# Reshaping a minibinder against a CPXCG motif protein

A methionine just past a cysteine-rich turn marked one end of the binding site, and a stretch rich in acidic residues ran away from it. The target was a CPXCG motif-containing cysteine-rich protein from unclassified bacteria, possibly just one domain of it. Every structure and binding outcome here came from computation, not experiment.

Target sequence: MRRFMDGEYDDGMLDIPINCIHCGNEFEIEVEALDGLITLEECCSACMRQNLITYEIKDYAIVRLEVSDPDGDY

Starting binder, a helical minibinder of 91 residues: SLYEEAKKKIDMFVKILKDNYGFDEELLKKFAEAYDKDLEEAYEYHKEIAKIIAERGIKDEIIKELFGYISKALRRLIIKEEREKRKKLNQ

Here is the predicted structure of the unmutated complex.
């Protein structure tokens, strides 16, 4: 008999609130709650400009969150 | 289904950008075709289109609403695909 059917198949998602680095608009992104350091790009819902989002998940919690401009490397 | 509803939004989104804003038909076609084949590729085209919308300063609220729906749908569909792949690899 299988003792363990983890719930990560059903609802392993987290909502991360982001403040757009360009216009300050607050929007959310939905991500998998998998441990690790992830970098992704997402467009602001208001200004459509790209945000580079780096976050780290540990034990179903966001332990690190940084937002930067993917094109602002100067 | 989320896939079918998002397809309707993509068709509307593409048509408005083409007809009202003169977007490159080839880019819009590649986006729509990618949605049927490779959701990750479609997501990359979607971001490329957003960059152009921002560069041109388009303020159309209908475009923004469609974009937001499509973006959320693509992320959810991609995550669903990745979960199914992981399940198969772990069999």
């Amino acid at each position: 008999m299988r003792r363990f059917m983890d719930g990560e198949y059903d609802d392993g998602m987290l909502d991360i609130p982001i403040n757009c680095i360009h216009c300050g608009n607050e929007f959310e992104i939905e991500v998998e709650a998998l441990d690790g350091l992830i970098t992704l790009e997402e467009c602001c819902s208001a200004c459509m400009r790209q945000n580079l989002i780096t976050y780290e998940i540990k034990d179903y919690a966001i332990v690190r969150l940084e937002v930067s401009d993917p094109d602002g490397d100067y | 289904s989320l896939y079918e509803e998002a397809k309707k939004k993509i068709d509307m989104f593409v048509k408005i950008l083409k007809d009202n804003y003169g977007f490159d038909e080839e880019l819009l076609k590649k986006f729509a075709e990618a949605y049927d084949k490779d959701l990750e590729e479609a997501y990359e085209y979607h971001k490329e289109i957003a960059k152009i919308i921002a560069e041109r300063g388009i303020k159309d609220e209908i475009i923004k609403e469609l974009f937001g729906y499509i973006s959320k749908a693509l992320r959810r569909l991609i995550i669903k695909e990745e979960r199914e792949k992981r399940k198969k690899l772990n069999q």

The binder met the target through helices 3 and 4. Each mutant was built on the best design so far and compared with it, and every change was in the binder.

## 1. E40Y + K64Q

Binder E40, in helix 3, had no steady target contact, while K64, in helix 4, hydrogen-bonded to the backbone of target A46. Predicted effect on affinity: beneficial, and both changes were carried forward.

Q64 kept the hydrogen bond and added packing against target A46 and M48, whereas Y40 made no steady contact. A neutral amide may have suited this uncharged turn better than lysine, although neither change was tested alone.

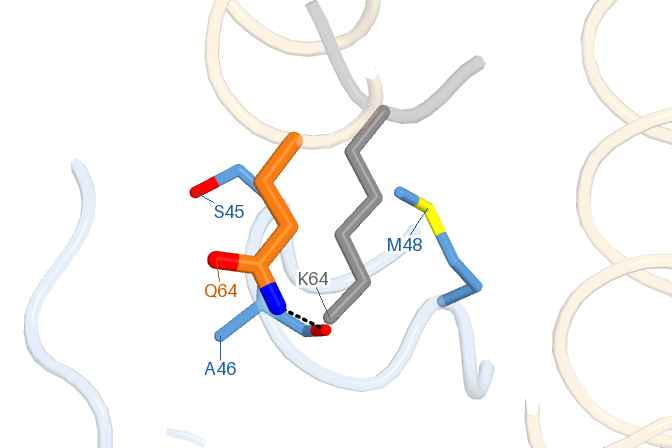
K64Q beside target S45, A46 and M48, with the old side chain gray, the new one orange and target residues blue. The close-ups each come from a single predicted structure, whose polar contacts are dashed; a bond that most other predictions lack is treated as absent in the text.

## 2. A50S + F67W

Binder A50 (helix 3) and F67 (helix 4) both packed against target C43 and M48. Applied to this binder, the pair was predicted to be strongly detrimental and was dropped.

S50 only grazed those residues. W67 touched both, plus target S45, and binder S71 gained a hydrogen bond to target E42. A polar serine and a bulkier ring may have fitted this sulfur-rich, nonpolar patch poorly.

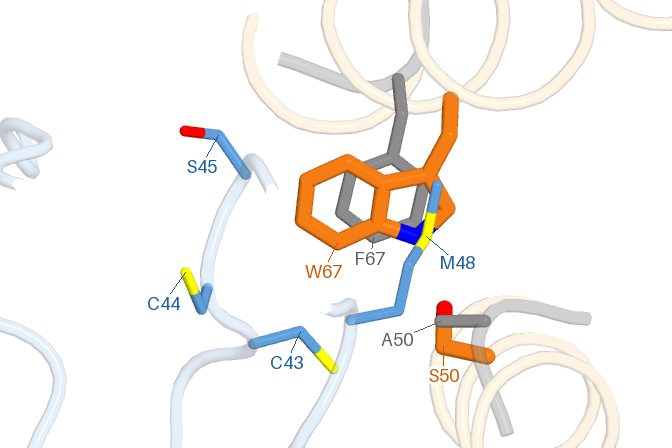
F67W and A50S with target C43, C44, S45 and M48.

## 3. F31Y + Y35F + A54K + I62R

Of these binder residues, only A54 (helix 3) steadily touched the target, at M48; F31 and Y35 (helix 2) and I62 (helix 4) did not. The short version: better predicted binding, so all four changes were kept.

K54 packed against target M48 and R49, and binder Q64 and F67 both picked up target S45. The other three new residues made no steady contact. Lysine's longer reach may have helped, but the credit could not be divided.

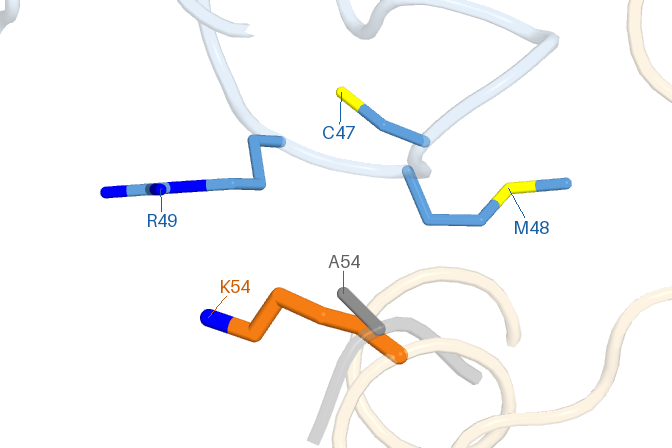
A54K with target C47, M48 and R49.

## 4. Y43F + R86Y

Binder Y43 (helix 3) hydrogen-bonded to target E42, and R86 (helix 4) formed a salt bridge with target E32. Expected effect on affinity: detrimental, and the mutant was set aside.

Without the hydroxyl, F43 hardly reached E42, and Y86 had no steady partner. Binder R75 and R83 also lost packing against target E30 and M13, respectively. These losses together may have accounted for the decline.

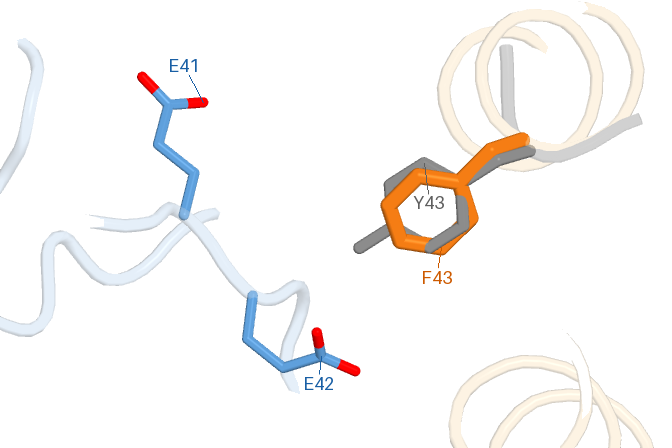
Y43F with target E41 and E42.

## 5. A50L + F67H

Binder A50 rested on target M48, and F67 on target C43, S45 and M48. These changes were predicted to be highly detrimental to binding, and they were discarded.

No reliable binding pose emerged. Leucine may have crowded a space sized for alanine, or the polar histidine may have matched the nonpolar patch poorly.

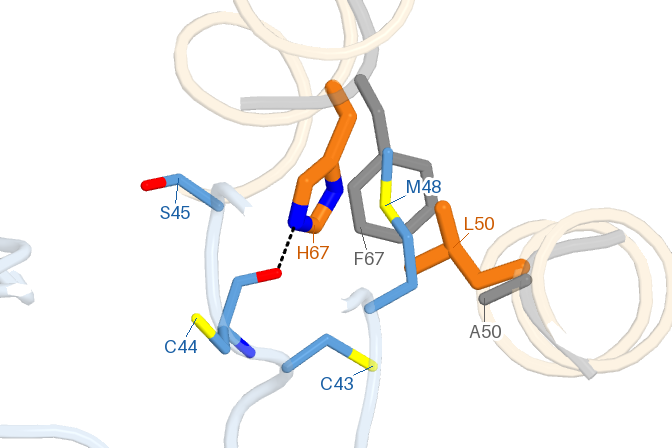
F67H and A50L with target C43, C44, S45 and M48.

## 6. Y43F + K47E

Binder Y43 hydrogen-bonded to target E42, while K47, a turn along helix 3, only brushed target Q50. In short: no change in binding was expected, and the best design so far stood.

F43 again gave up the hydrogen bond, and E47 stayed marginal. Binder R75 and R83 lost the same packing as in mutant 4, so these shared losses were not always costly. That hinted at R86Y as the earlier liability, unless K47E compensated here.

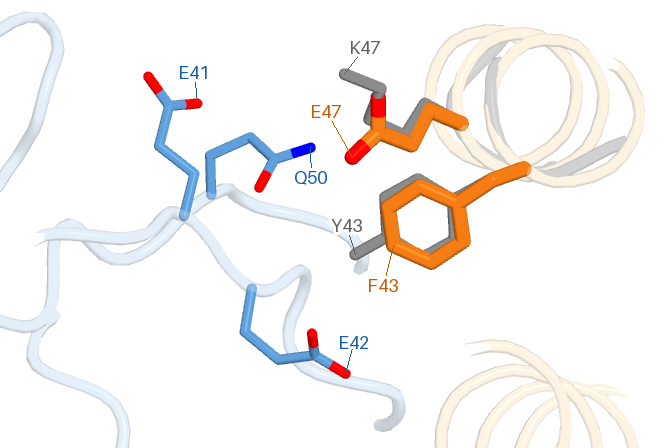
Y43F and K47E with target E41, E42 and Q50.

## 7. K54A + Q64M

Binder K54 lay against target M48 and R49; Q64 packed on target S45 and A46 and hydrogen-bonded to the A46 backbone. Modelled effect on affinity: detrimental, so neither change was kept.

Both new residues touched only M48, and binder F67 and R83 lost target S45 and M13, respectively. Binder K47 gained a salt bridge to target E41 and packing on Q50, apparently too little to compensate. Methionine's side chain cannot donate a hydrogen bond, a plausible part of the cost.

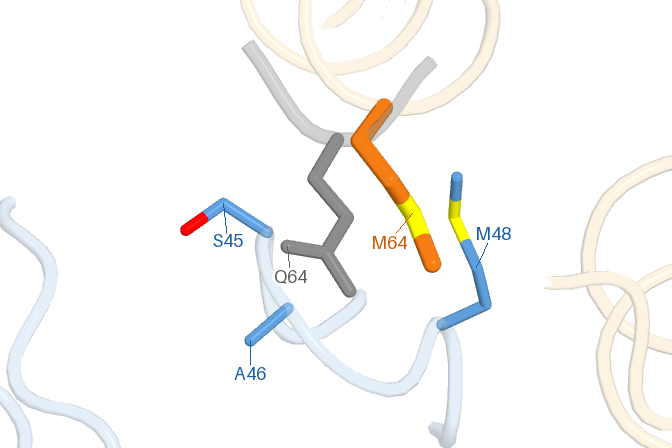
Q64M with target S45, A46 and M48.

## 8. F67L + R76Q

Binder F67 covered target C43, S45 and M48, while R76 (helix 4) packed against target E30 and formed a salt bridge with it. For this binder, the pair was predicted to be very damaging and was rejected.

The mutant could not be placed confidently. Losing a flat aromatic face, a positive charge or both could have been responsible.

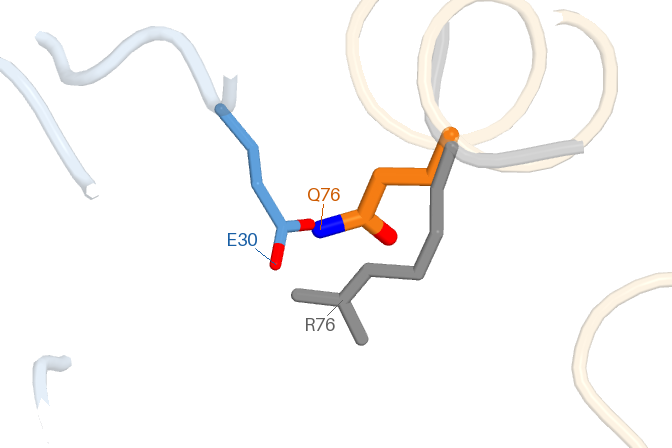
R76Q near target E30, with the mutant overlaid on the earlier design's pose.

## 9. K47N + Q64T + R75L + I79L

Binder K47 grazed target Q50, and Q64 held target S45 and A46. In helix 4, R75 packed on target E30 and L40 and paired with E42, while I79 packed on target M13, V31 and E32. The short version: much worse predicted binding, and nothing was carried forward.

There was no trustworthy pose. Removing a positive charge among glutamates was one suspect, but four simultaneous changes left the cause open.

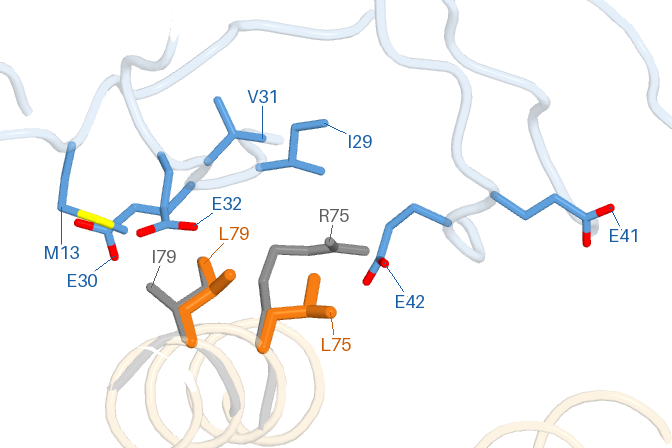
R75L and I79L overlaid on the earlier pose, with target M13, I29 to E32, E41 and E42.

## 10. F67Y + R75E

Binder F67 sat on the patch around target M48, and R75 formed a salt bridge with target E42 while packing on E30 and L40. Computed effect on affinity: strongly detrimental, and the pair was dropped.

The pose was again uncertain. A glutamate at binder position 75 would probably have been repelled by target E30 and E42, and tyrosine's hydroxyl may have added a penalty.

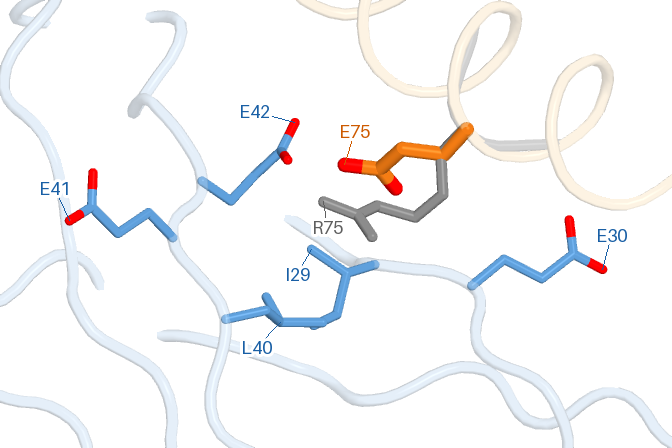
R75E overlaid on the earlier pose, with target I29, E30, L40, E41 and E42.

## 11. K54E + R86E

Binder K54 packed on target M48 and R49, and R86 paired with target E32. Applied to this binder, the two charge reversals were predicted to be neutral for binding and were not adopted.

E54 preserved both packing contacts, suggesting that length mattered more than charge there. E86 lost its salt bridge, while binder R76 gained one with target D11. The R86 bridge therefore looked dispensable, at least here, and its loss alone seemed insufficient to explain mutant 4.

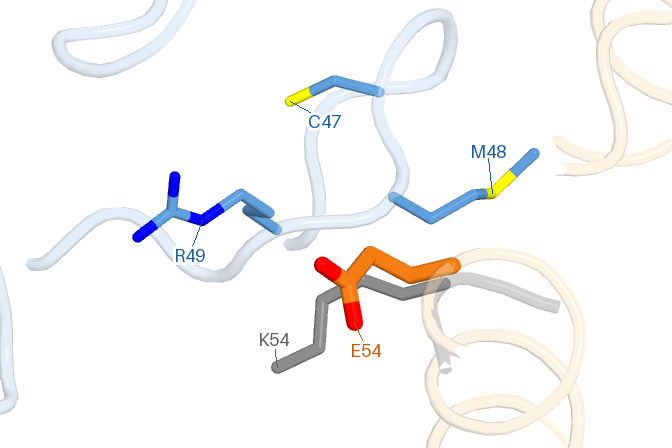
K54E with target C47, M48 and R49.

## 12. F67H + R75W

Binder F67 touched target C43, S45 and M48, and R75 touched target E30, L40 and E42. In brief: predicted binding was far weaker, so the best design so far remained.

No dependable pose was found. Tryptophan offered bulk but no charge to pair with E42; however, F67H had already appeared in mutant 5, which also fared badly, and could have contributed.

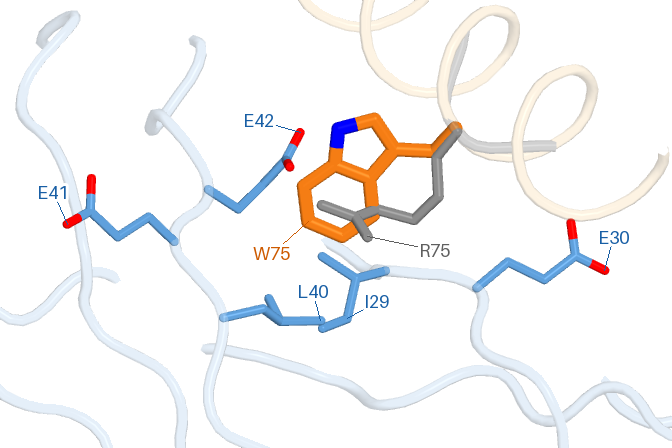
R75W overlaid on the earlier pose, with target I29, E30, L40, E41 and E42.

## 13. R76K + R83K

Binder R76 paired with target E30. R83, also in helix 4, formed salt bridges with target D10 and E32, hydrogen-bonded to the D11 and G12 backbone, and packed on M13. Predicted effect on affinity: severely detrimental, and both changes were discarded.

Although both charges were preserved, the model found no convincing pose. Arginine's longer reach and broad guanidinium group, which can donate several hydrogen bonds at once, probably mattered at one or both positions.

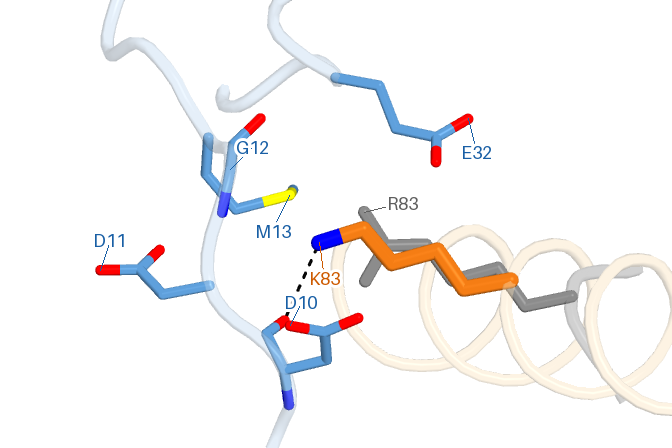
R83K with target D10, D11, G12, M13 and E32.

## 14. E44K + K80L

Neither binder E44 (helix 3) nor K80 (helix 4) had a steady target contact. These changes were predicted to be beneficial for binding and entered the best design so far.

K44 still had no steady partner, and L80 only skimmed target M13. The contacts did not explain the gain.

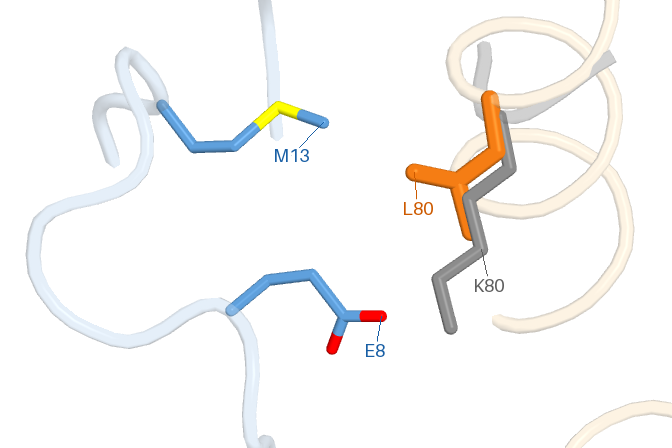
K80L with target E8 and M13.

## 15. Y43K + H46Q

Binder Y43 hydrogen-bonded to target E42, while H46, also in helix 3, made no steady contact. The short version: binding was expected to improve, and both changes were carried forward.

K43 formed a salt bridge with E42, and Q46 still had no steady partner. Binder K47 gained packing on target Q50 and R75 on target I29, while K54 lost target M48. Charge pairing with the acidic strand was a plausible reason, though Y43K was never tested alone.

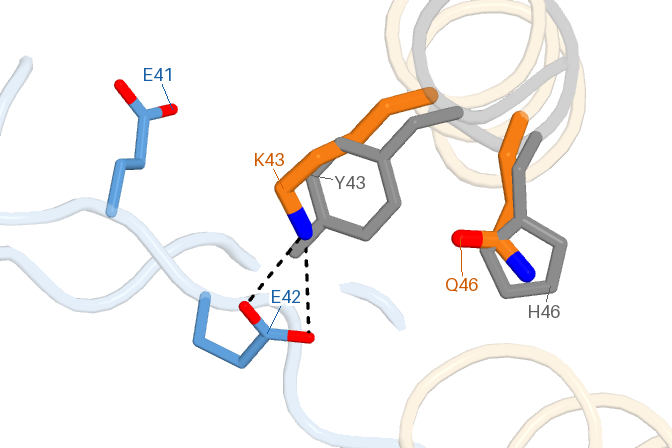
Y43K and H46Q with target E41 and E42.

## 16. R75A + R86N

Binder R75 spanned target I29, E30, L40 and E42, forming a salt bridge with the last, and R86 paired with target E32. Expected effect on affinity: strongly detrimental, so the mutant was set aside.

A75 scarcely touched E30, N86 had no steady contact, and the binder shifted. Binder K72 now paired with target D15 and E28, and R76 packed on target M13. Since mutant 11 had tolerated losing the R86 bridge, R75A was the likelier cause.

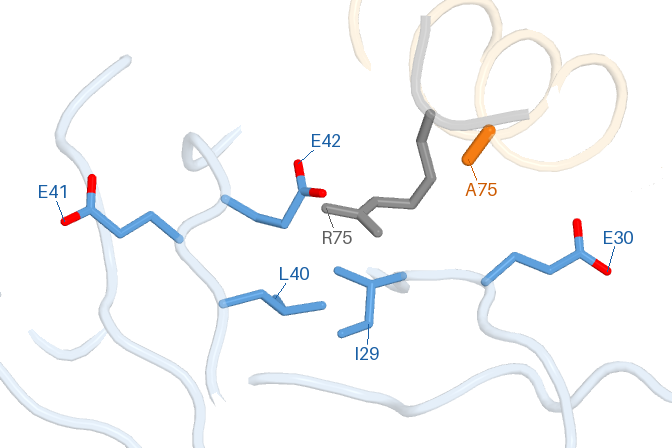
R75A with target I29, E30, L40, E41 and E42.

## 17. R76H + R83I

Binder R76 formed salt bridges with target D11 and E30. R83 bound the target's D11 and G12 backbone, packed on M13 and paired with E32. Here the pair was predicted to be very detrimental to binding and was not kept.

H76 hydrogen-bonded to E30 and packed on it and M13, while I83 merely packed on E32. Binder K72 gained a salt bridge with target E28, and L80 packed on target M13. These additions apparently could not replace the arginines' polar network.

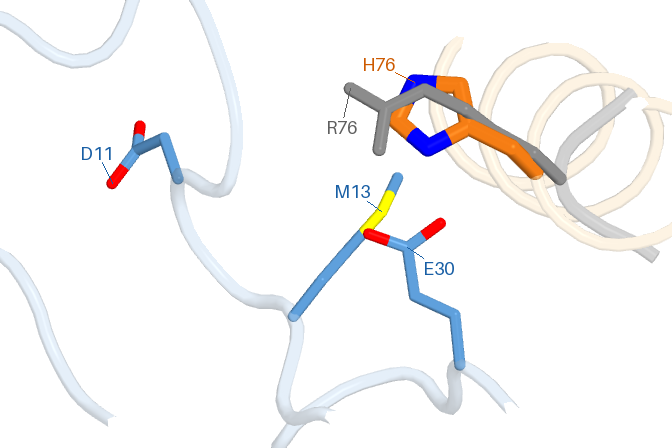
R76H with target D11, M13 and E30.

## The best design and what this target wants

Mutant 15 was the best overall, with a confidently modelled interface and much better predicted binding than the start. It carried F31Y + Y35F + E40Y + Y43K + E44K + H46Q + A54K + I62R + K64Q + K80L.

Final binder: SLYEEAKKKIDMFVKILKDNYGFDEELLKKYAEAFDKDLYEAKKYQKEIAKIIKERGIKDERIQELFGYISKALRRLIILEEREKRKKLNQ

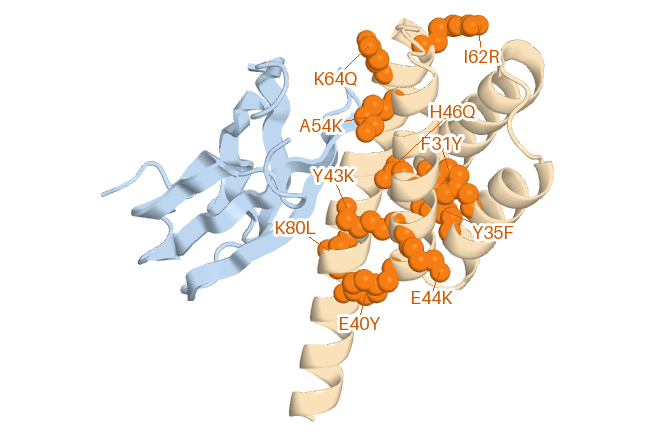
The final complex, with the target pale blue, the binder pale orange and side chains differing from the start as orange spheres.

The predictions favored nonpolar packing around target C43 and M48, supplied by binder F67 with A50 and I53 alongside. Beside that patch, they favored a glutamine at binder position 64 to hydrogen-bond to the target's A46 backbone, and a long side chain at position 54 against target R49.

Over the acidic surface they favored arginines: binder R75 for target E42, R76 for target D11 and E30, and R83 for target E32 and the D11–G12 backbone. Binder I79 packed nearby on target M13 and V31, and lysine at position 43 gave target E42 another partner. Binder positions 47 and 86 appeared more forgiving.

The changes to avoid were replacing binder F67, enlarging A50 or making it polar, and giving up R75, R76 or R83, even by swapping the last two for lysine. Every mutant that did so had far worse predicted binding, although each carried several changes, so the evidence was firmer for the group than for any single position.